A phenylalanine in a surface loop, close to acidic side chains and exposed backbone, marked the binding site on this Tox-PL-2 domain-containing protein from Cyanophyceae. The binder was a helical minibinder of 92 residues. Nothing was tested at the bench: all structures and binding outcomes were computed.

Target sequence: MGLVGANIISISIKHIRQIQTIIDDFENFQCVETAQAIQEYLVSQEIKGKRIKIYTGSSMGWDANIYDDLLGYAISVNGRHEGVSIIVNGMEVIYDNLHPNGLPRNQWLDNLKFDGKLYLGKQFQITEQYF

Starting binder: VTERERLEVQLEFLKKVLEALKEKEEYMQVSSMGELKEFIRENSEYFSPYDELGAQIVALVYSIPHLKTKHQVKKAIRLAERFIKKAKEMLQ

Predicted complex (target, then binder):
Amino acid sequence: MGLVGANIISISIKHIRQIQTIIDDFENFQCVETAQAIQEYLVSQEIKGKRIKIYTGSSMGWDANIYDDLLGYAISVNGRHEGVSIIVNGMEVIYDNLHPNGLPRNQWLDNLKFDGKLYLGKQFQITEQYF
Amino acid sequence: VTERERLEVQLEFLKKVLEALKEKEEYMQVSSMGELKEFIRENSEYFSPYDELGAQIVALVYSIPHLKTKHQVKKAIRLAERFIKKAKEMLQ
């Protein structure tokens, strides 16, 4: 009987489903509120994680638009976006207001674009805060 | 362009955007996309990328063709309604 595998999956699925329920209450341009709600839930369950924040370097103007390739439209107009990182089955997964199923860290970062990244070789500035 | 004039134009436009989103929620089609985009282009002084609400309204309009499910459209409707509320509060 695969008790170890089943127990690990059950624990992870419970919290994953709750994160998805939390995300469902938020819309585009609400990344901060979403990340805060997820963090508050995780803290209440004694689950460690981190806030991951990205910045294009410009808070206004055209280079302040962050586009999501999977969705096909802008998900920030102030150059900033954020999500919550937790470890799921040994892999870092990022949850934000746009991806209730989460994305592995590298896919989450690669999916997000701004003009400076696409045309000028710029990269997001990344800040992480553990909780 | 005064702040009041900008917000009044944005508010009236948001009502049209909401109507388009409700059409998409029901039929998954929007008959007015060209009109919405043309309004933004012809009235660009009211939708500056240096005005956060204006930039958000533009981003919302340009997202409409990419909304693939009624769930996504419902979220966009809630967003438009929140923008309308914000504009009304700022006009007080």

In the starting model, binder helix 3 lay along the target's Phe29, Gly72, Tyr73 and Val77, while helix 4 faced the stretch from Asp24 to Gln30. Each candidate was built on and compared with the reference, the best design up to that point, which was initially the starting binder.

## Candidate 1

Tyr50→Pro, Gln56→Ser and Ala59→Leu gave a large predicted loss. In the reference, binder loop residue Tyr50 rested on target Met60 and Gly61, Gln56 covered Phe29 and Val77, and Ala59 grazed Phe29, Ala74 and Val77. The candidate could not be placed reliably. Two shortened side chains may have given up packing while leucine crowded helix 3.

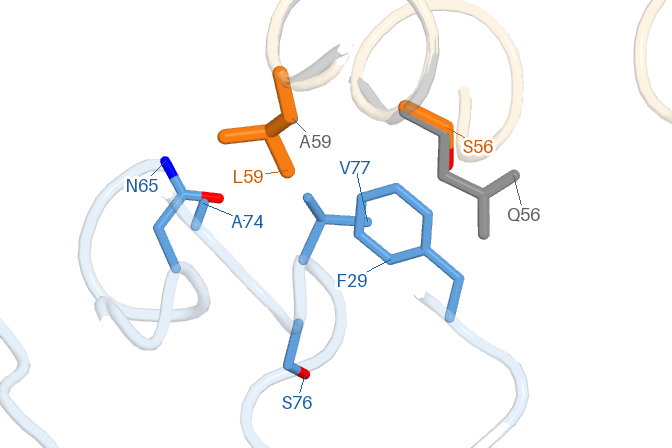
Ala59→Leu and Gln56→Ser overlaid on the reference pose near target Phe29 and Val77, with old side chains gray, new ones orange and target residues blue. Throughout, dashed lines are the polar contacts of just the one model drawn; the description keeps to bonds found in a majority of the models.

## Candidate 2

With Gln56→Met, Ala59→Leu and Leu79→Phe, predicted binding was much weaker, and no dependable complex emerged. All three binder positions had bordered target Phe29, with Leu79 on helix 4 also touching Glu27. Hydrophobic groups generally suit an aromatic neighbor, but this much added bulk may not have fitted.

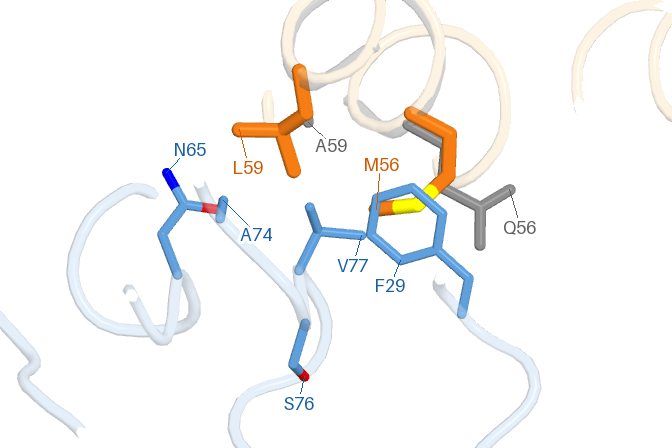
Ala59→Leu and Gln56→Met overlaid on the reference pose near target Phe29, Ala74 and Val77.

## Candidate 3

Ala59→Ile, Ser63→Met and His71→Glu were predicted to destabilize the complex greatly, leaving the binding mode unresolved. Binder Ser63 had lain against target Tyr73, and His71 had hydrogen-bonded to target Asp24. Glutamate could have repelled that aspartate, although the two enlargements on helix 3 may also have contributed.

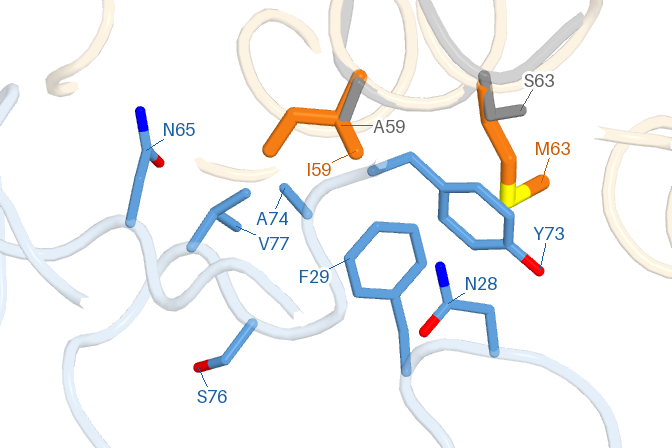
Ala59→Ile and Ser63→Met overlaid on the reference pose near target Phe29, Tyr73 and Ala74.

## Candidate 4

A large predicted loss followed Ser63→Ile, His66→Tyr and Arg82→Lys. Binder Ser63 and His66 had contacted target Tyr73 and Gly72, respectively. Arg82 on helix 4 had formed a salt bridge with Glu27, bonded to the Asn28 backbone and touched Gln30. Lysine kept the charge but offered less reach and fewer hydrogen-bond donors. Without a credible pose, its effect could not be separated from the others.

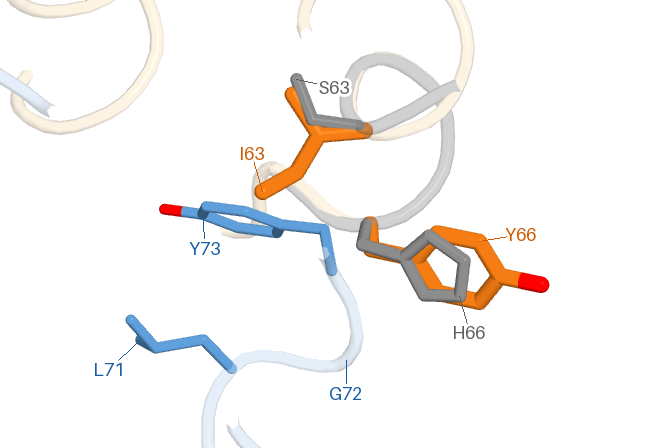
His66→Tyr and Ser63→Ile overlaid on the reference pose near target Leu71, Gly72 and Tyr73.

## Candidate 5

His66→Thr, Arg78→Asn and Arg82→Leu made predicted binding far weaker, with no trustworthy placement. Binder Arg78 had bonded to the backbone of target Asp24 and, like Arg82, formed a salt bridge with Glu27. Removing both positive charges beside that glutamate probably mattered, though the change opposite target Gly72 remained a possible factor.

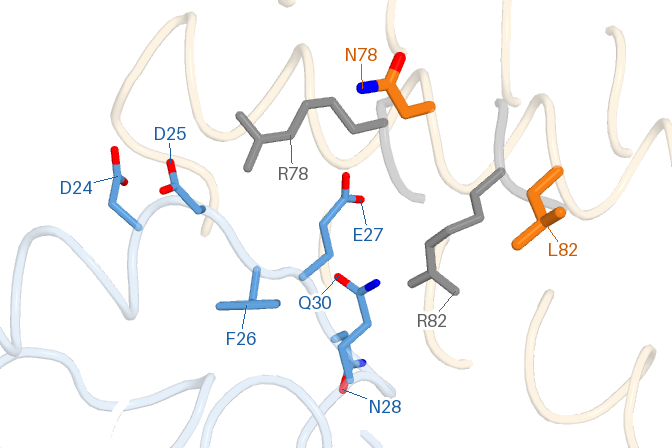
Arg78→Asn and Arg82→Leu near target Asp24, Glu27 and Asn28.

## Candidate 6

Gln72→Asn and Arg78→Asn, both on helix 4, also produced a large predicted loss and an uncertain pose. Binder Gln72 had only brushed target Leu71, so Arg78 was the likelier cause. A short, neutral asparagine could not form a salt bridge and was unlikely to span target Asp24 and Glu27.

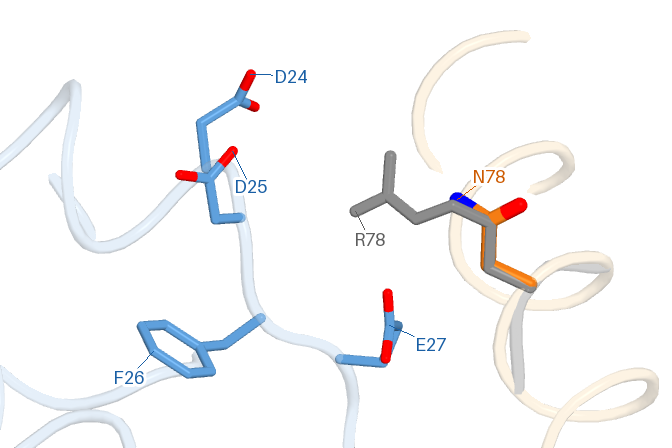
Arg78→Asn overlaid on the reference pose near target Asp24 and Glu27.

## Candidate 7

The pair Arg78→Met and Phe83→Tyr was predicted to destabilize the complex severely, and no clear binding mode remained. Methionine preserved much of arginine's length but lacked the charge and donors used at target Glu27 and Asp24. Tyrosine added a hydroxyl where binder Phe83 had met target Phe29. Either could have been costly.

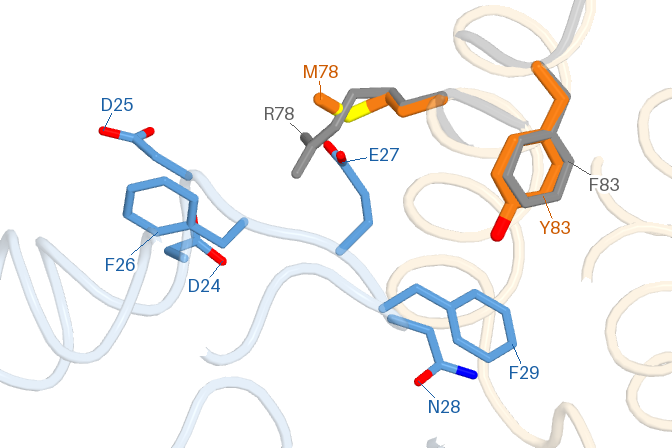
Arg78→Met and Phe83→Tyr overlaid on the reference pose near target Asp24, Glu27 and Phe29.

## Candidate 8

Gly34→Glu, His66→Asn and His71→Arg gave a predicted gain, and this candidate became the reference. Binder Asn66 kept histidine's contact with target Gly72 and added a hydrogen bond to its backbone. Arg71 turned the hydrogen bond with target Asp24 into a salt bridge. Position 34 made no lasting target contact before or after, but glutamate favors helices more than glycine and might have steadied helix 2. No single mutation could be credited.

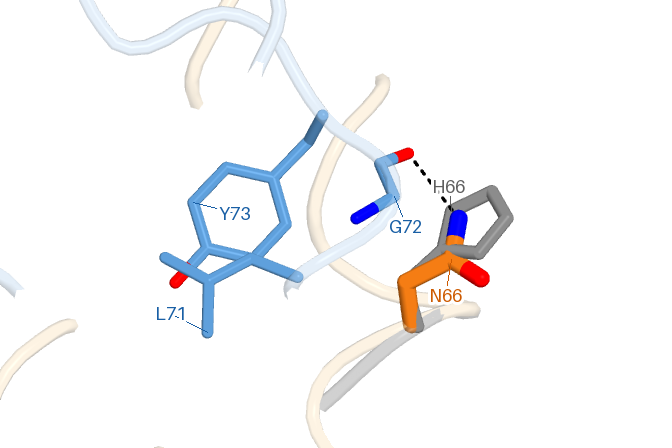
His66→Asn beside target Leu71, Gly72 and Tyr73.

## Candidate 9

Predicted binding was stronger with Glu45→Lys and Ala87→Val, and both were carried into the new reference. Neither binder position, on helices 2 and 4 respectively, held a steady target contact in either form, so direct contacts did not explain the gain. A more positive charge facing an acidic site, or altered internal packing, might have helped.

In this reference, binder Glu52 hydrogen-bonded to target Asn78, Ala59 rested on Phe29, and Lys75 bonded to the backbones of Ile23 and Phe26.

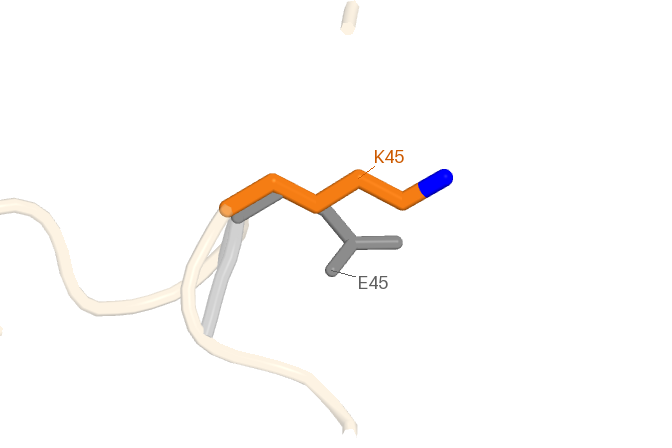
Glu45→Lys, with no target residue near enough to be drawn.

## Candidate 10

Arg78→Gln and Phe83→Val led to a large predicted loss. Binder Gln78 still touched target Glu27 but made neither the salt bridge nor the bond to the Asp24 backbone, and Val83 fell short of Phe29. Binder Lys75 traded its backbone bond to Ile23 for one to Asp24, while the Glu52 hydrogen bond and the Ala59 contact with Phe29 disappeared. Shortening these two side chains appeared to loosen helix 3 as well as helix 4.

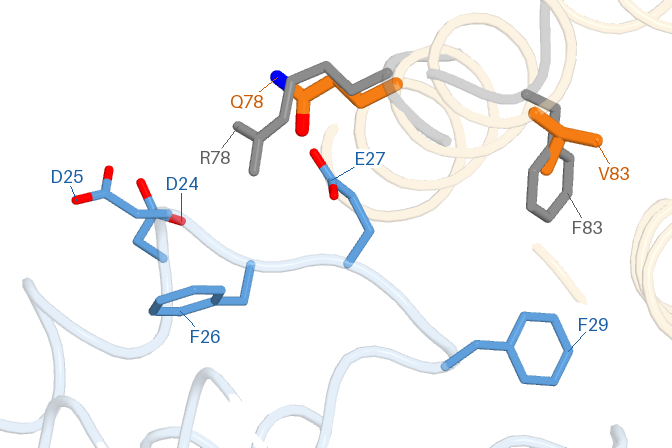
Arg78→Gln and Phe83→Val near target Asp24, Glu27 and Phe29.

## Candidate 11

For Asn66→Tyr with Leu79→Lys, predicted binding was far weaker and the placement unreliable. Tyrosine removed the amide that had bonded to the backbone of target Gly72. Lysine put a charge where binder Leu79 had nestled against Glu27 and Phe29, and the cost of burying it may have outweighed any attraction to the glutamate.

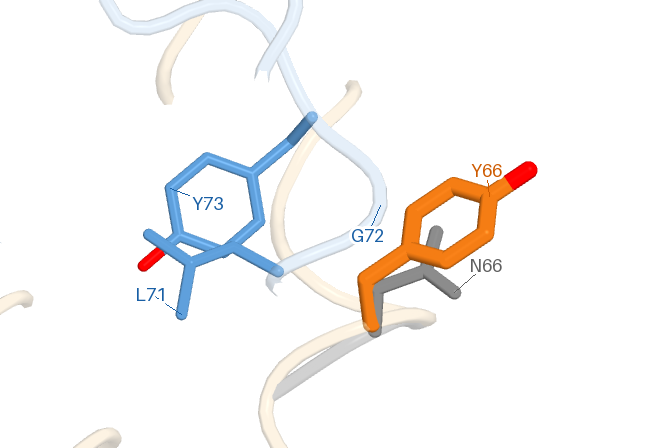
Asn66→Tyr overlaid on the reference pose near target Gly72 and Tyr73.

## Candidate 12

Tyr50→Leu, Gln56→Phe and Leu79→Asn were predicted to destabilize the complex sharply, and no convincing pose was found. Binder Tyr50 had touched target Met60, while Gln56 and Leu79 had both contacted Phe29. A rigid ring at one position and a short polar group at the other may have spoiled the fit around that phenylalanine.

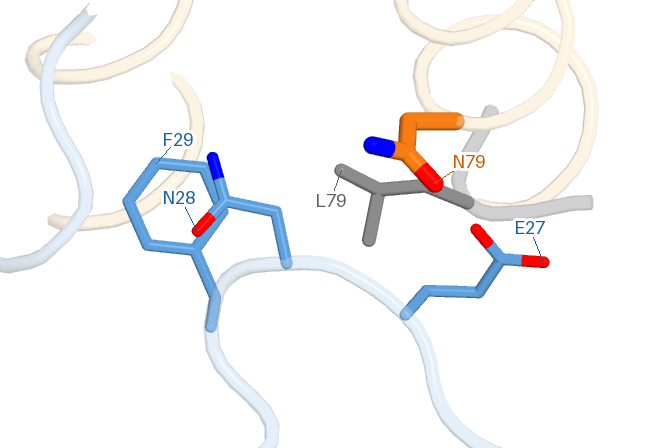
Leu79→Asn near target Glu27, Asn28 and Phe29.

## Candidate 13

Gln29→Lys, Met33→Leu and Arg71→His left predicted binding essentially unchanged, and the reference was kept. Binder positions 29 and 33, in a loop and helix 2, stayed clear of the target. His71 replaced the salt bridge to target Asp24 with a hydrogen bond, and Ala59 lost contact with target Phe29. A hydrogen-bond donor therefore seemed sufficient opposite Asp24.

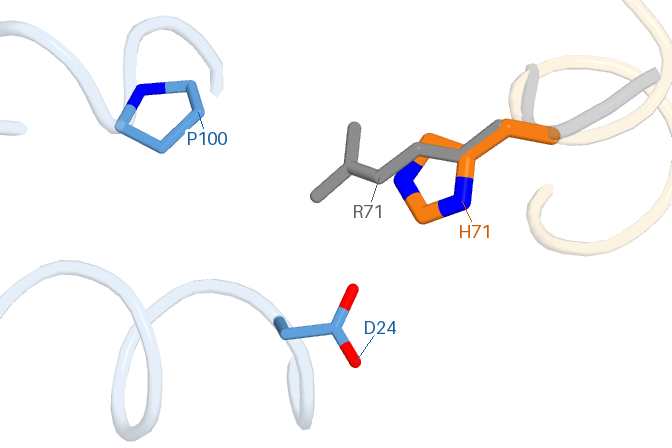
Arg71→His near target Asp24 and Pro100.

## Candidate 14

Glu52→Thr and Ala59→Ile, both on helix 3, gave a predicted loss. Binder Thr52 lacked glutamate's hydrogen bond to target Asn78 and only skimmed Val77. Ile59 kept the contact with Phe29 and reached Ala74 as well. Isoleucine could thus be accommodated, but its extra packing either failed to offset the missing bond or introduced strain of its own.

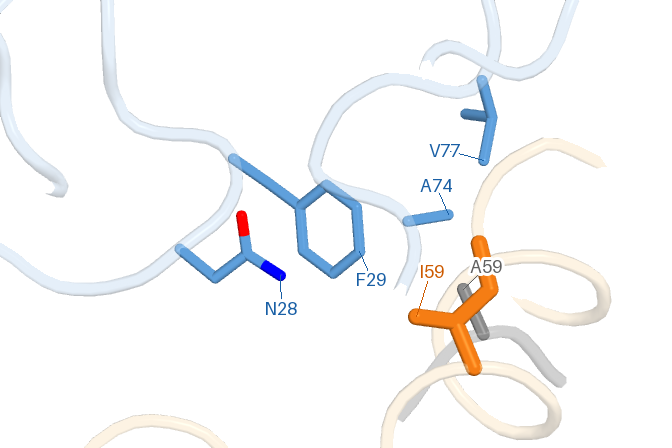
Ala59→Ile near target Phe29, Ala74 and Val77.

## Candidate 15

Together, Arg71→Trp, Lys75→Thr and Arg82→Lys made predicted binding much weaker and left the pose undetermined. Binder Arg71 and Arg82 had paired with target Asp24 and Glu27, while Lys75 had lain across Asp24 and bonded to the Ile23 and Phe26 backbones. Threonine was probably too short for that role, and tryptophan removed another positive charge from helix 4.

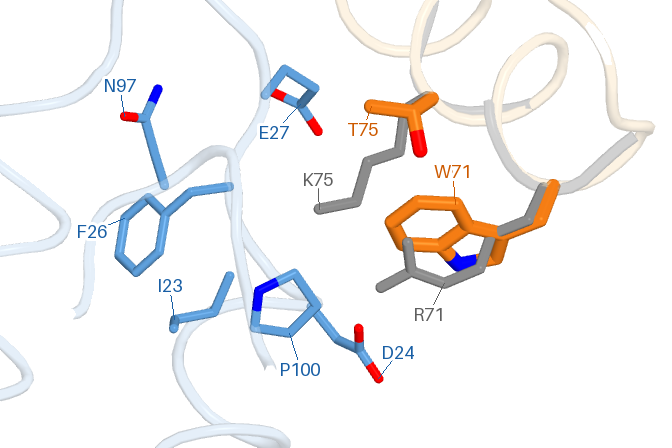
Lys75→Thr and Arg71→Trp overlaid on the reference pose near target Ile23, Asp24 and Phe26.

## Candidate 16

Ala55→Gln and Asn66→Tyr had no appreciable predicted effect and were not retained. On helix 3, binder Gln55 contacted target Val77 as alanine had, and Glu52 gained packing against target Asn78. Tyr66 gave up the backbone bond to Gly72 but lay against both Gly72 and Tyr73. This tolerance of tyrosine pointed to Leu79→Lys as the main liability in candidate 11.

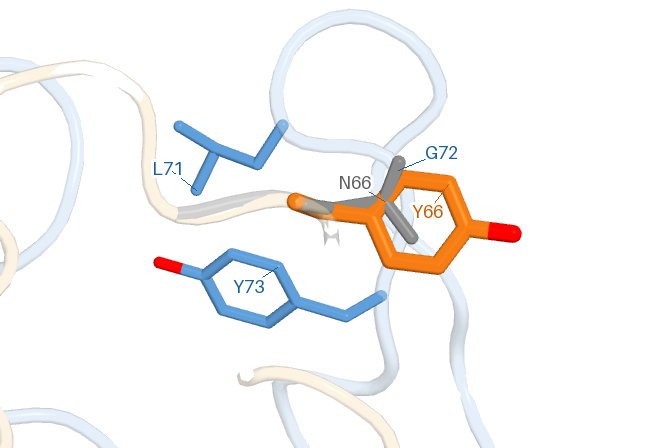
Asn66→Tyr beside target Leu71, Gly72 and Tyr73.

## Candidate 17

A large predicted loss accompanied Leu67→Ile and Lys75→Met, and the binder shifted on the target. Binder loop residue Ile67 lost leucine's contact with target Tyr73. Met75, lacking an amino group, made none of lysine's backbone bonds and no steady contact at all. Binder Glu52 and Phe83 also parted from target Asn78 and Phe29, suggesting that one or both mutated residues had helped position the whole binder.

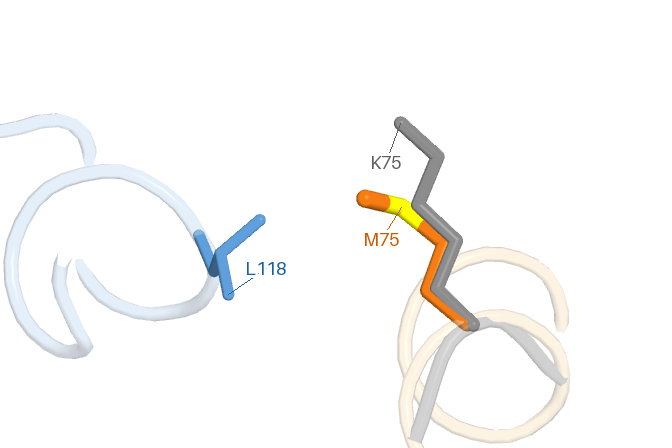
Lys75→Met near target Leu118, with the reference binder overlaid on the new pose.

## Candidate 18

With Asn66→His and Arg71→His, predicted binding was about the same, so the reference stood. Binder His66 touched target Gly72 and Tyr73 without the backbone bond, and His71 hydrogen-bonded to Asp24 in place of the salt bridge. Both restored starting residues, so the two polar contacts added in candidate 8 were dispensable in this background. That suggested a role for the mutations outside the interface.

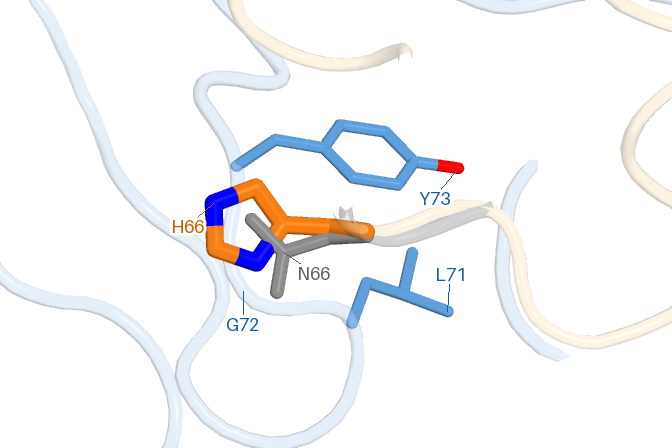
Asn66→His beside target Leu71, Gly72 and Tyr73.

## Candidate 19

Ala55→Tyr, Ala59→Tyr and Arg82→His were predicted to destabilize the complex greatly, with no reliable pose. The binder's alanines had sat against target Val77 and Phe29, where two large rings may have pushed helix 3 away. Histidine, shorter than arginine and mostly neutral, was also unlikely to preserve the salt bridge with Glu27.

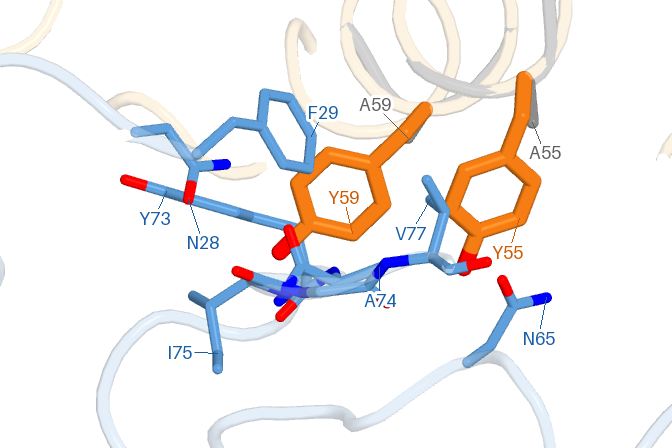
Ala59→Tyr and Ala55→Tyr overlaid on the reference pose near target Phe29, Ala74 and Val77.

## Final design

Candidate 9 was the best design overall, carrying Gly34→Glu, Glu45→Lys, His66→Asn, His71→Arg and Ala87→Val. Its interface was modelled with confidence, and its predicted binding was far stronger than that of the starting binder.

Final binder: VTERERLEVQLEFLKKVLEALKEKEEYMQVSSMEELKEFIRENSKYFSPYDELGAQIVALVYSIPNLKTKRQVKKAIRLAERFIKKVKEMLQ

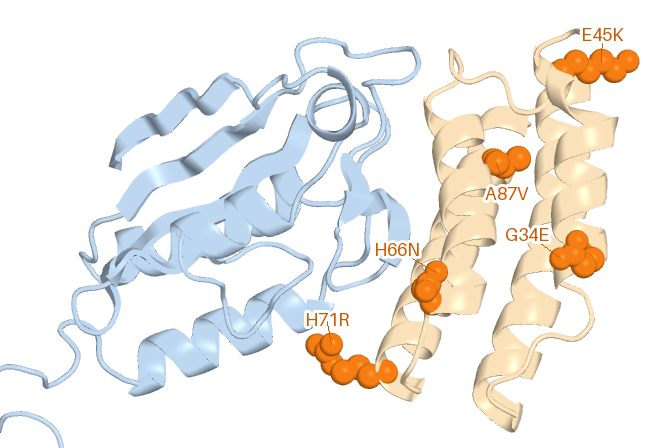
The final complex, with the target pale blue, the binder pale orange and side chains that differ from the start as orange spheres.

## Preferences of the site

The predictions favored long, positively charged donors on helix 4: binder Lys75 for the target's Ile23 and Phe26 backbones, Arg78 for the Asp24 backbone and Glu27, and Arg82 for Glu27. Every candidate that altered one of these showed a large predicted loss, even with lysine at 82. All carried other mutations too, so individual contributions remained uncertain.

Around target Phe29, the predictions favored hydrophobic Leu79 and Phe83, with Gln56 and a small Ala59 completing the fit. Binder Glu52 supplied a hydrogen bond to target Asn78, Ser63 and Leu67 met Tyr73, and Tyr50 rested on Met60.

Other positions were more permissive: alanine or glutamine at 55, asparagine, histidine or tyrosine at 66, and arginine or histidine at 71. Glu34, Lys45 and Val87 accompanied the predicted gains without steady target contacts, making positions outside the interface worth exploring.

The predictions argued against removing positive charge near target Glu27, placing an acid opposite Asp24, putting a polar or charged residue at binder position 79, and crowding Phe29 with larger side chains.